# Mutating a minibinder against a Meloidogyne CAP-Gly domain-containing protein

Target, the Meloidogyne CAP-Gly domain-containing protein: MQVGKRCIVRTSGQKPRFAKIAYIGPTHFDAKQEASRPNNWVGVIYENPEGKNDGSLDGKRYFTCRPNYGGFVLPTSIEVLEEDGHFVNDQNDNEQIEEI

Starting minibinder: QQQQQQEAEAEELEEDEEHLEYMKEMFEDFQRLFRRYKKKNAGGSEKKKKIIKELEEYLQEFEKNIKKLEKKVEKKKKAKQQQQ

All structures and effects here were computed by comparing predicted complexes, and none was measured.

## Helix 1 against the target's Arg6 and Phe18

With D29Y, recognition of the target was predicted to deteriorate sharply. The binder's Asp29, in helix 1, had formed a salt bridge with the target's Arg6. Tyrosine had no negative charge to offer, and the variant could not be placed reliably on the target.

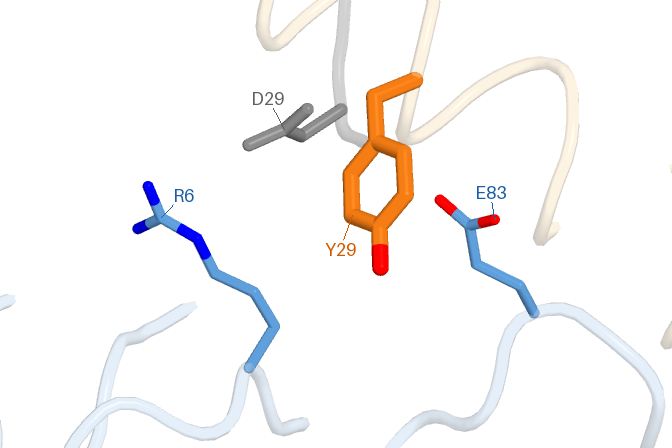
D29Y beside the target's Arg6 and Glu83, with the old side chain in gray, the new one in orange and target residues in blue. In every panel, a dashed line is a polar contact in that particular model; the text follows the consensus of the predictions, so the two can differ.

Introduced into the same starting binder, D29L was a major setback for predicted binding. Again no trustworthy binding mode emerged. Since a smaller, aliphatic residue fared like the aromatic one, the lost salt bridge was the likely common cause.

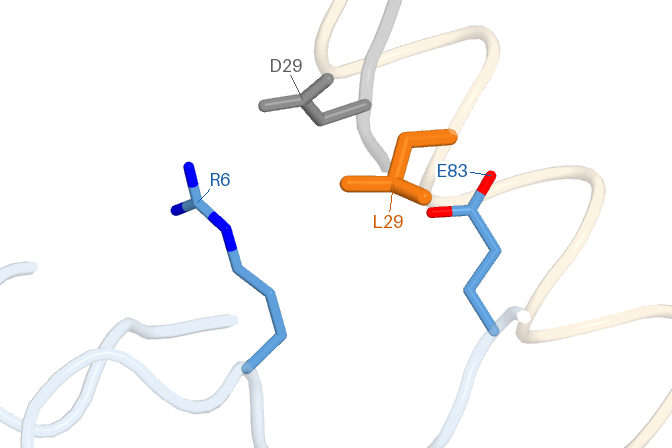
D29L with the target's Arg6 and Glu83.

The F34V variant was predicted to bind less tightly than the current lead, still the starting design. Valine kept this helix 1 position in touch with the target's Phe18, but probably covered the ring less well than phenylalanine had. Nearby contacts shifted too, with the binder's Phe30 leaving the target's Leu81.

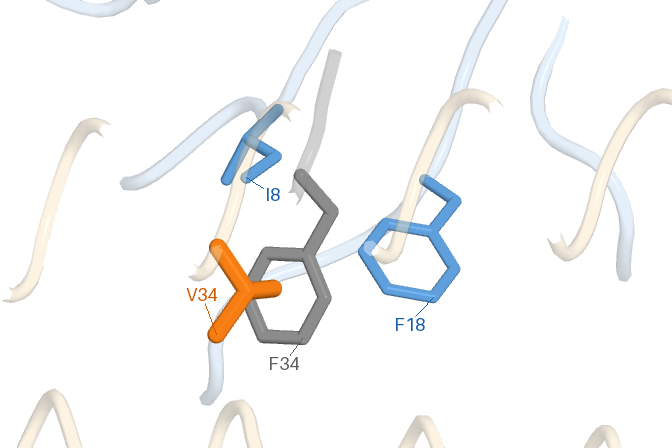
F34V with the target's Ile8 and Phe18.

## The target's Pro16 loop and C-terminal tail

With E54D, predicted recognition improved, and this design became the current lead. In binder helix 2, Glu54 had rested against the target's Pro16, whereas aspartate touched Lys15 as well. The shorter acid may have fitted this positively charged loop better, although it formed no salt bridge.

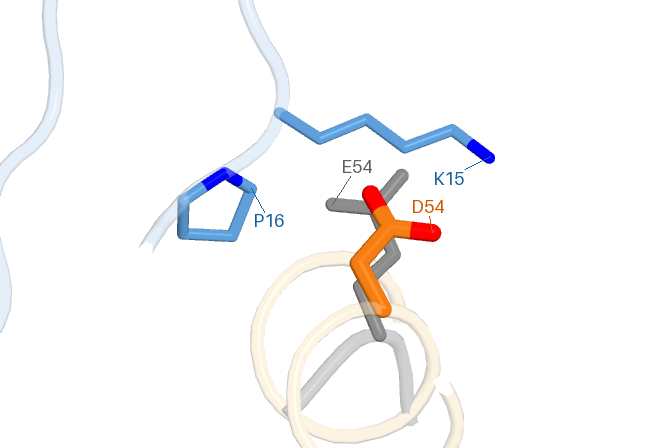
E54D with the target's Lys15 and Pro16.

K40R was a neutral change for modelled binding and was not kept. In the current lead, Lys40 of helix 1 had no consistent partner, and arginine only grazed Val88 in the target's tail, apparently too little to matter.

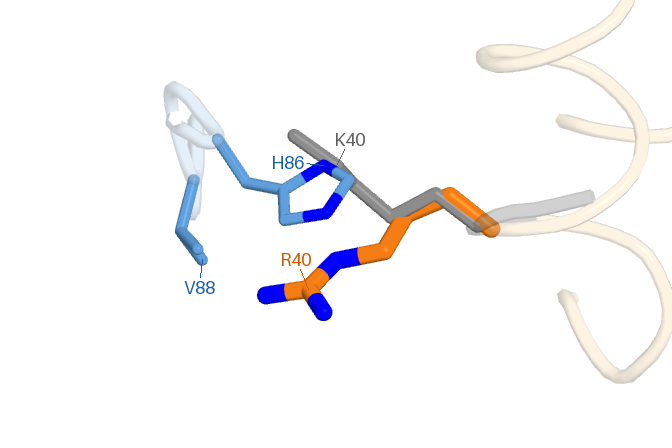
K40R with the target's His86 and Val88, the old binder superimposed on the new pose.

## Around the target's Glu47 and Arg10

The M26S variant was predicted to bind more tightly than the current lead and replaced it. Met26 in helix 1 had lain against the target's Arg6 and Glu47, while serine hydrogen-bonded to Glu47. A small hydroxyl probably suited these charged neighbors better than a long nonpolar chain. The binder's Asp29 also settled against Arg6.

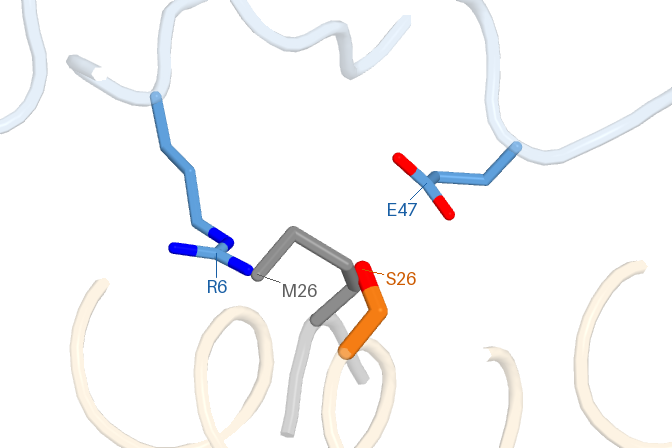
M26S with the target's Arg6 and Glu47.

With K47R, recognition was expected to continue essentially unaltered, so the lead stayed. The binder's Lys47, in helix 2, sat near the like-charged Arg10 of the target. Arginine kept that awkward pairing and added a salt bridge to Asp93 in the target's tail, without evident benefit.

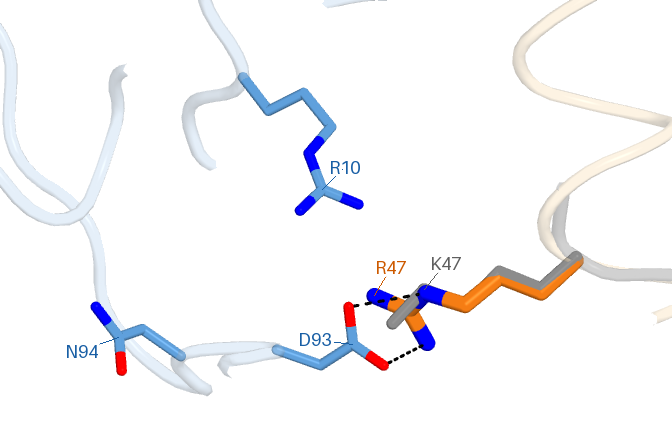
K47R with the target's Arg10, Asp93 and Asn94.

Y58F was an improvement for predicted binding and was carried forward. Tyr58 in helix 2 had nestled among the target's Arg17, Phe18, Glu47, Asn48 and Glu50, hydrogen-bonding to Glu50 and the nearby backbone. Phenylalanine kept all that packing and a bond from its own backbone to Asn48, so the ring seemed to matter more than the hydroxyl. The binder's Tyr37 and Asn41 also engaged the target's Val88, leaving the source of the gain uncertain.

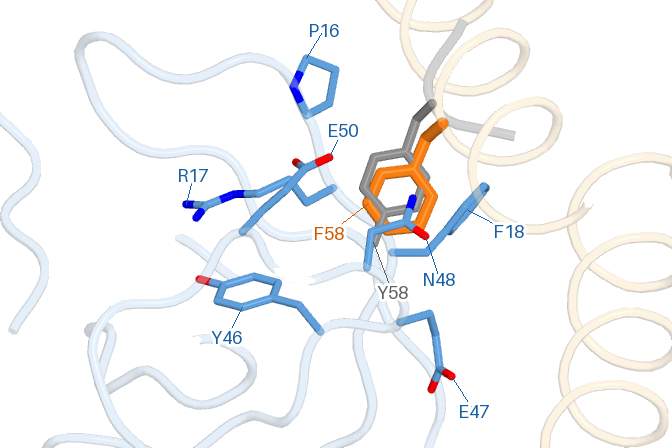
Y58F with target residues including Arg17, Phe18, Glu47, Asn48 and Glu50.

## The edges of the interface

The N41A/K47R variant was predicted to bind about as tightly as the current lead and was set aside. The binder's Asn41 had hydrogen-bonded to the target backbone at His86 and Val88, and its Lys47 now reached the target's Asp90 and Asp93. Both positions lost those contacts at no apparent cost, suggesting that the tail offered little dependable grip.

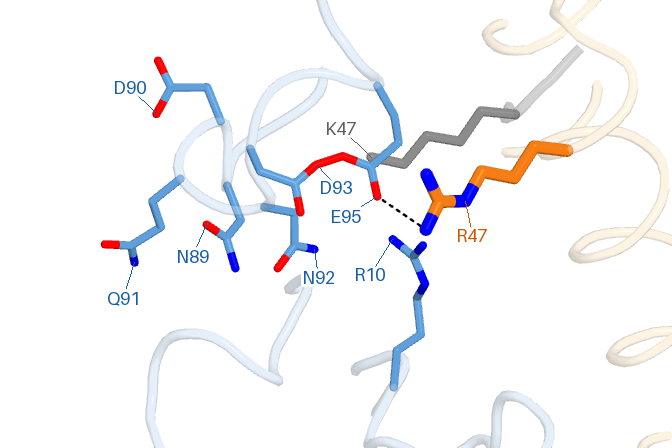
K47R with the target's Arg10 and tail residues including Asp90 and Asp93.

With K47I, predicted recognition stayed much the same, and the lead was retained. Isoleucine gave up the salt bridge to the target's Asp93 and only brushed its Arg10. Relief from the like-charge pairing may have offset the loss, or neither interaction counted for much.

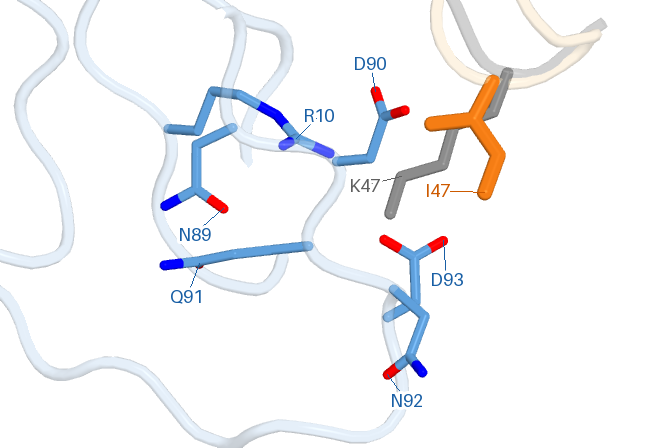
K47I with the target's Arg10, Asp90 and Asp93.

H19W made no real difference to modelled binding and was not adopted. His19 in helix 1 had touched and hydrogen-bonded to the target's Arg66. Tryptophan kept the contact without the bond, which suggested a tolerant position.

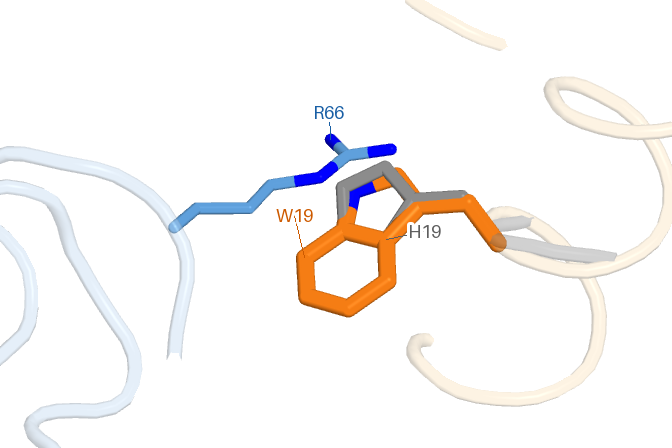
H19W with the target's Arg66, the old binder superimposed on the new pose.

## Helix 2 from the target's Asn48 to its Arg10

The E61P variant was predicted to bind far less tightly than the current lead. The binder's Glu61 had leaned on the target's Asn48, and proline made no lasting contact. That small loss hardly explained the drop. More likely proline, which lacks a backbone NH, disturbed helix 2 between the interface residues Phe58 and Phe62.

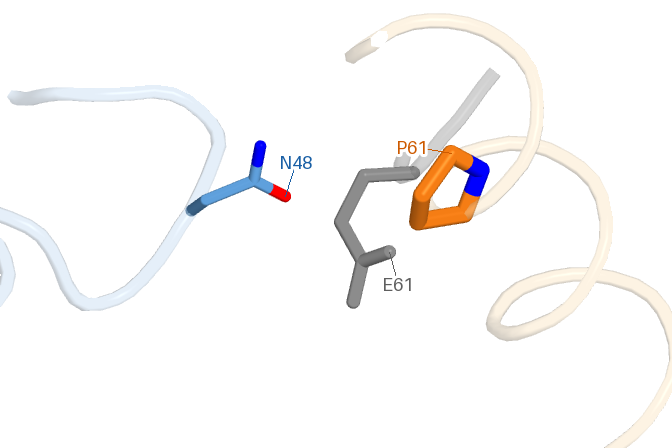
E61P with the target's Asn48.

With I51L, recognition was expected to hold steady, and the lead stood. Both isomers at this helix 2 position lay against the target's Arg10 and Pro16, apparently supplying equivalent nonpolar surface. The binder's Tyr37 switched from the target's Val88 to its Glu79 with no net effect.

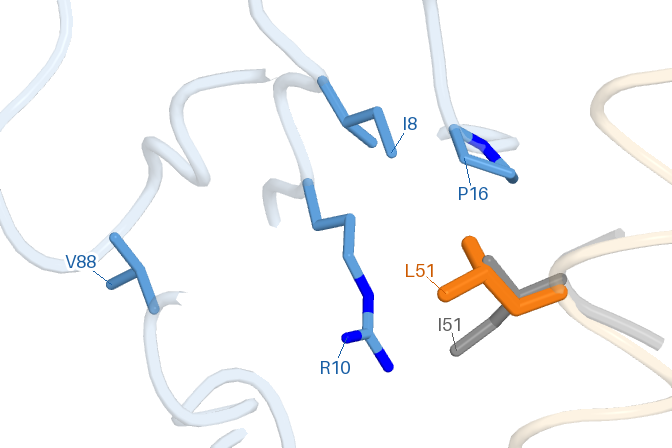
I51L with the target's Ile8, Arg10, Pro16 and Val88.

K47S was neutral for predicted binding and was not carried forward. Serine replaced the lysine's salt bridge to the target's Asp93 with a hydrogen bond and removed the positive charge near its Arg10. Neither charge nor length seemed important here.

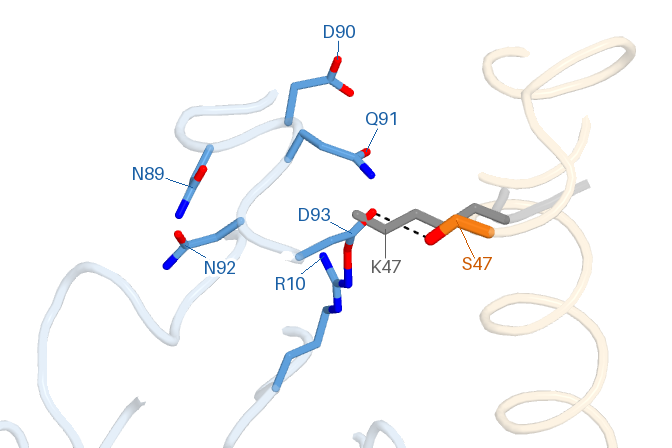
K47S with the target's Arg10, Asp90 and Asp93.

## Contacts along both helices

The Y22L/Y37F variant was predicted to bind less tightly than the current lead. In helix 1, Tyr22 had lightly touched the target's Lys20 and Glu47, and leucine held neither. Phe37 kept the tyrosine's contacts with the target's Ile8, Leu81 and Val88. Both mutations removed a hydroxyl that had formed hydrogen bonds in other models, but neither was tested alone, so the blame could not be assigned.

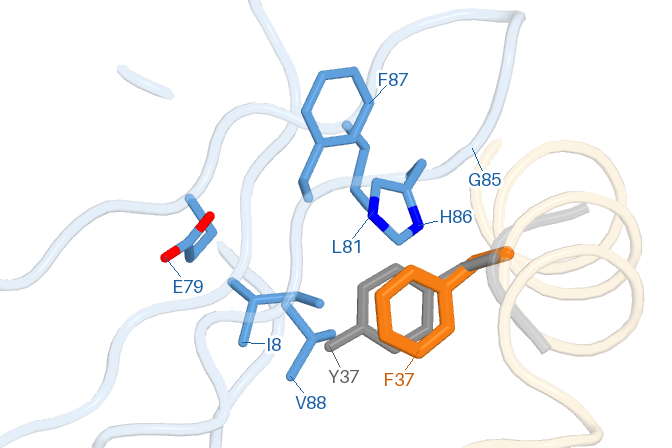
Y37F with target residues including Ile8, Glu79, Leu81 and Val88.

With D29F/E57L, predicted recognition deteriorated severely, and no reliable complex emerged. The mutations removed the salt bridges from the binder's Asp29 to the target's Arg6 and from Glu57, in helix 2, to the target's Lys15. Judging by D29Y and D29L, losing Asp29 could have been enough, so the cost of E57L remained unknown.

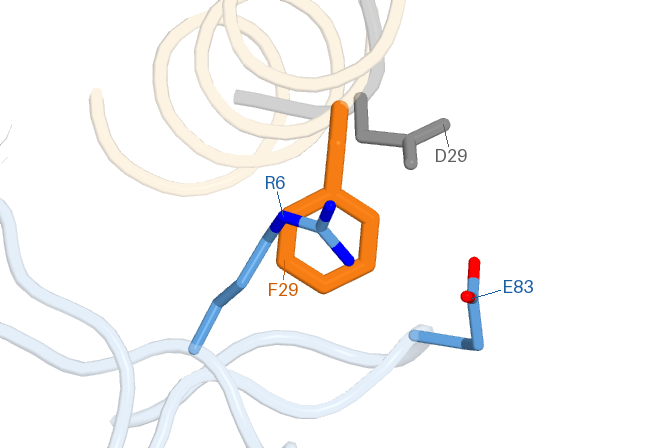
D29F with the target's Arg6 and Glu83, the variant superimposed on the earlier design's pose.

K47T was a neutral change for modelled binding, leaving the lead in place. Threonine lost the lysine's contacts with the target's Asp90 and Asp93 and just skimmed its Arg10. Basic, nonpolar and small polar residues had now all fared alike there.

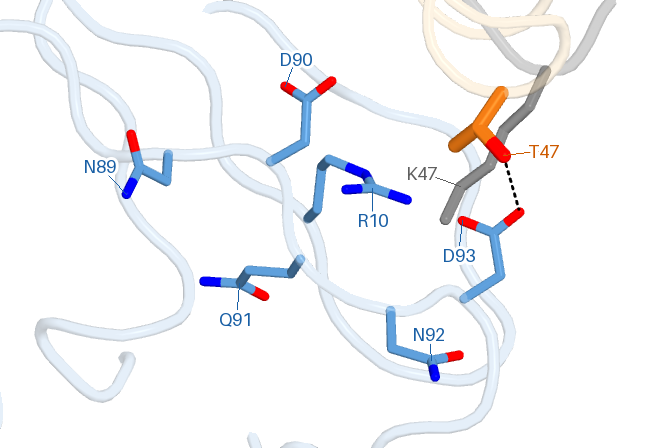
K47T with the target's Arg10, Asp90 and Asp93.

The D54E/F58R variant was predicted to bind less tightly than the current lead. The binder's Glu54 still touched the target's Lys15 and Pro16. Arg58 gained a salt bridge to the target's Glu50 and a hydrogen bond to the Pro16 backbone, and stayed against Phe18, but lost the ring's packing with Arg17, Glu47 and Asn48. That loss plausibly hurt, though D54E also reversed an earlier gain and may have contributed.

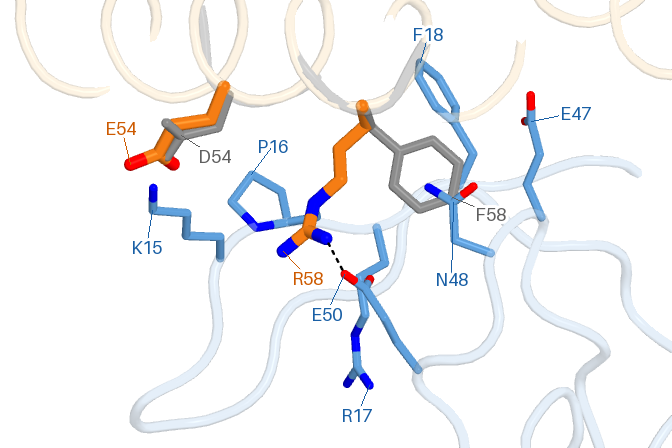
F58R and D54E with the target's Lys15 to Phe18, Glu47, Asn48 and Glu50.

With H19Q/L33D, predicted recognition improved, making this design the current lead. Gln19 lost the histidine's hydrogen bond and only grazed the target's Arg66. Leu33 in helix 1 had lain against the target's Arg6, Leu81 and Glu83, whereas aspartate formed a salt bridge with Arg6 and still touched Leu81. The binder's Tyr22 and Ser26 also gained hydrogen bonds to the target's Glu47 and Lys20, respectively, while its Arg32 and Arg36 lost contacts with the target's Glu83. Another acid beside Arg6 was an attractive explanation, but no design separated the two mutations.

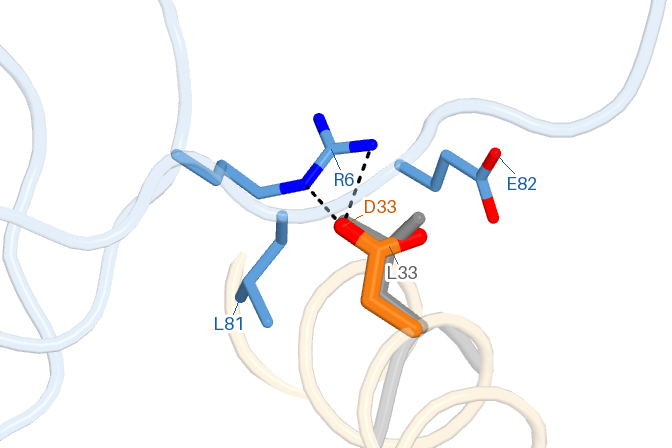
L33D with the target's Arg6, Leu81 and Glu82, the old binder superimposed on the new pose.

## What this target wants from a binder

The best design carried H19Q/M26S/L33D/E54D/Y58F. It had a confidently modelled interface and was predicted to bind far better than the starting binder.

Final sequence: QQQQQQEAEAEELEEDEEQLEYMKESFEDFQRDFRRYKKKNAGGSEKKKKIIKDLEEFLQEFEKNIKKLEKKVEKKKKAKQQQQ

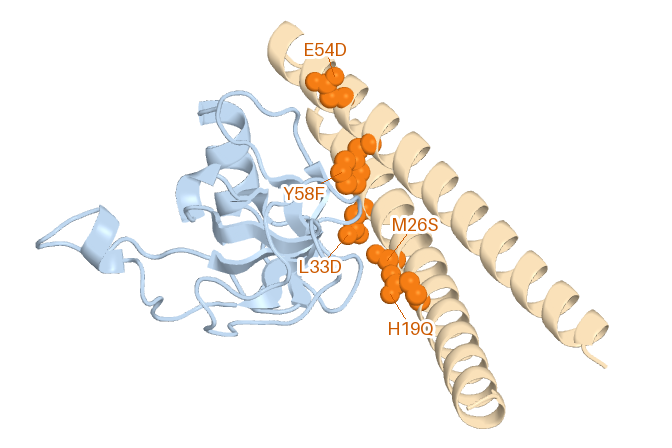
The whole final complex, with the target in pale blue, the binder in pale orange and side chains that differ from the start as orange spheres.

The predictions favored acidic side chains facing the target's Arg6, above all the binder's Asp29, with Asp33 as a plausible partner. Beside the target's Lys20 and Glu47, they favored a small hydrogen-bonding residue at binder position 26, accompanied by Tyr22. At the target's Lys15 and Pro16, aspartate was preferred to glutamate at binder position 54, while the binder's Glu57 supplied a salt bridge.

They also favored aromatic cover over the target's Phe18, with phenylalanine preferred to valine at binder position 34 and to tyrosine at 58. The binder's Phe30, Leu55 and Leu59 completed that patch but were never mutated, and its Tyr37 covered the target's Ile8 and Leu81.

Binder positions 19, 40, 41, 47 and 51 tolerated the replacements tried, and contacts with the target's tail appeared to add little. On these predictions, the things to avoid were an uncharged, hydrophobic residue at binder position 29, proline within helix 2, and giving up aromatic packing around the target's Phe18.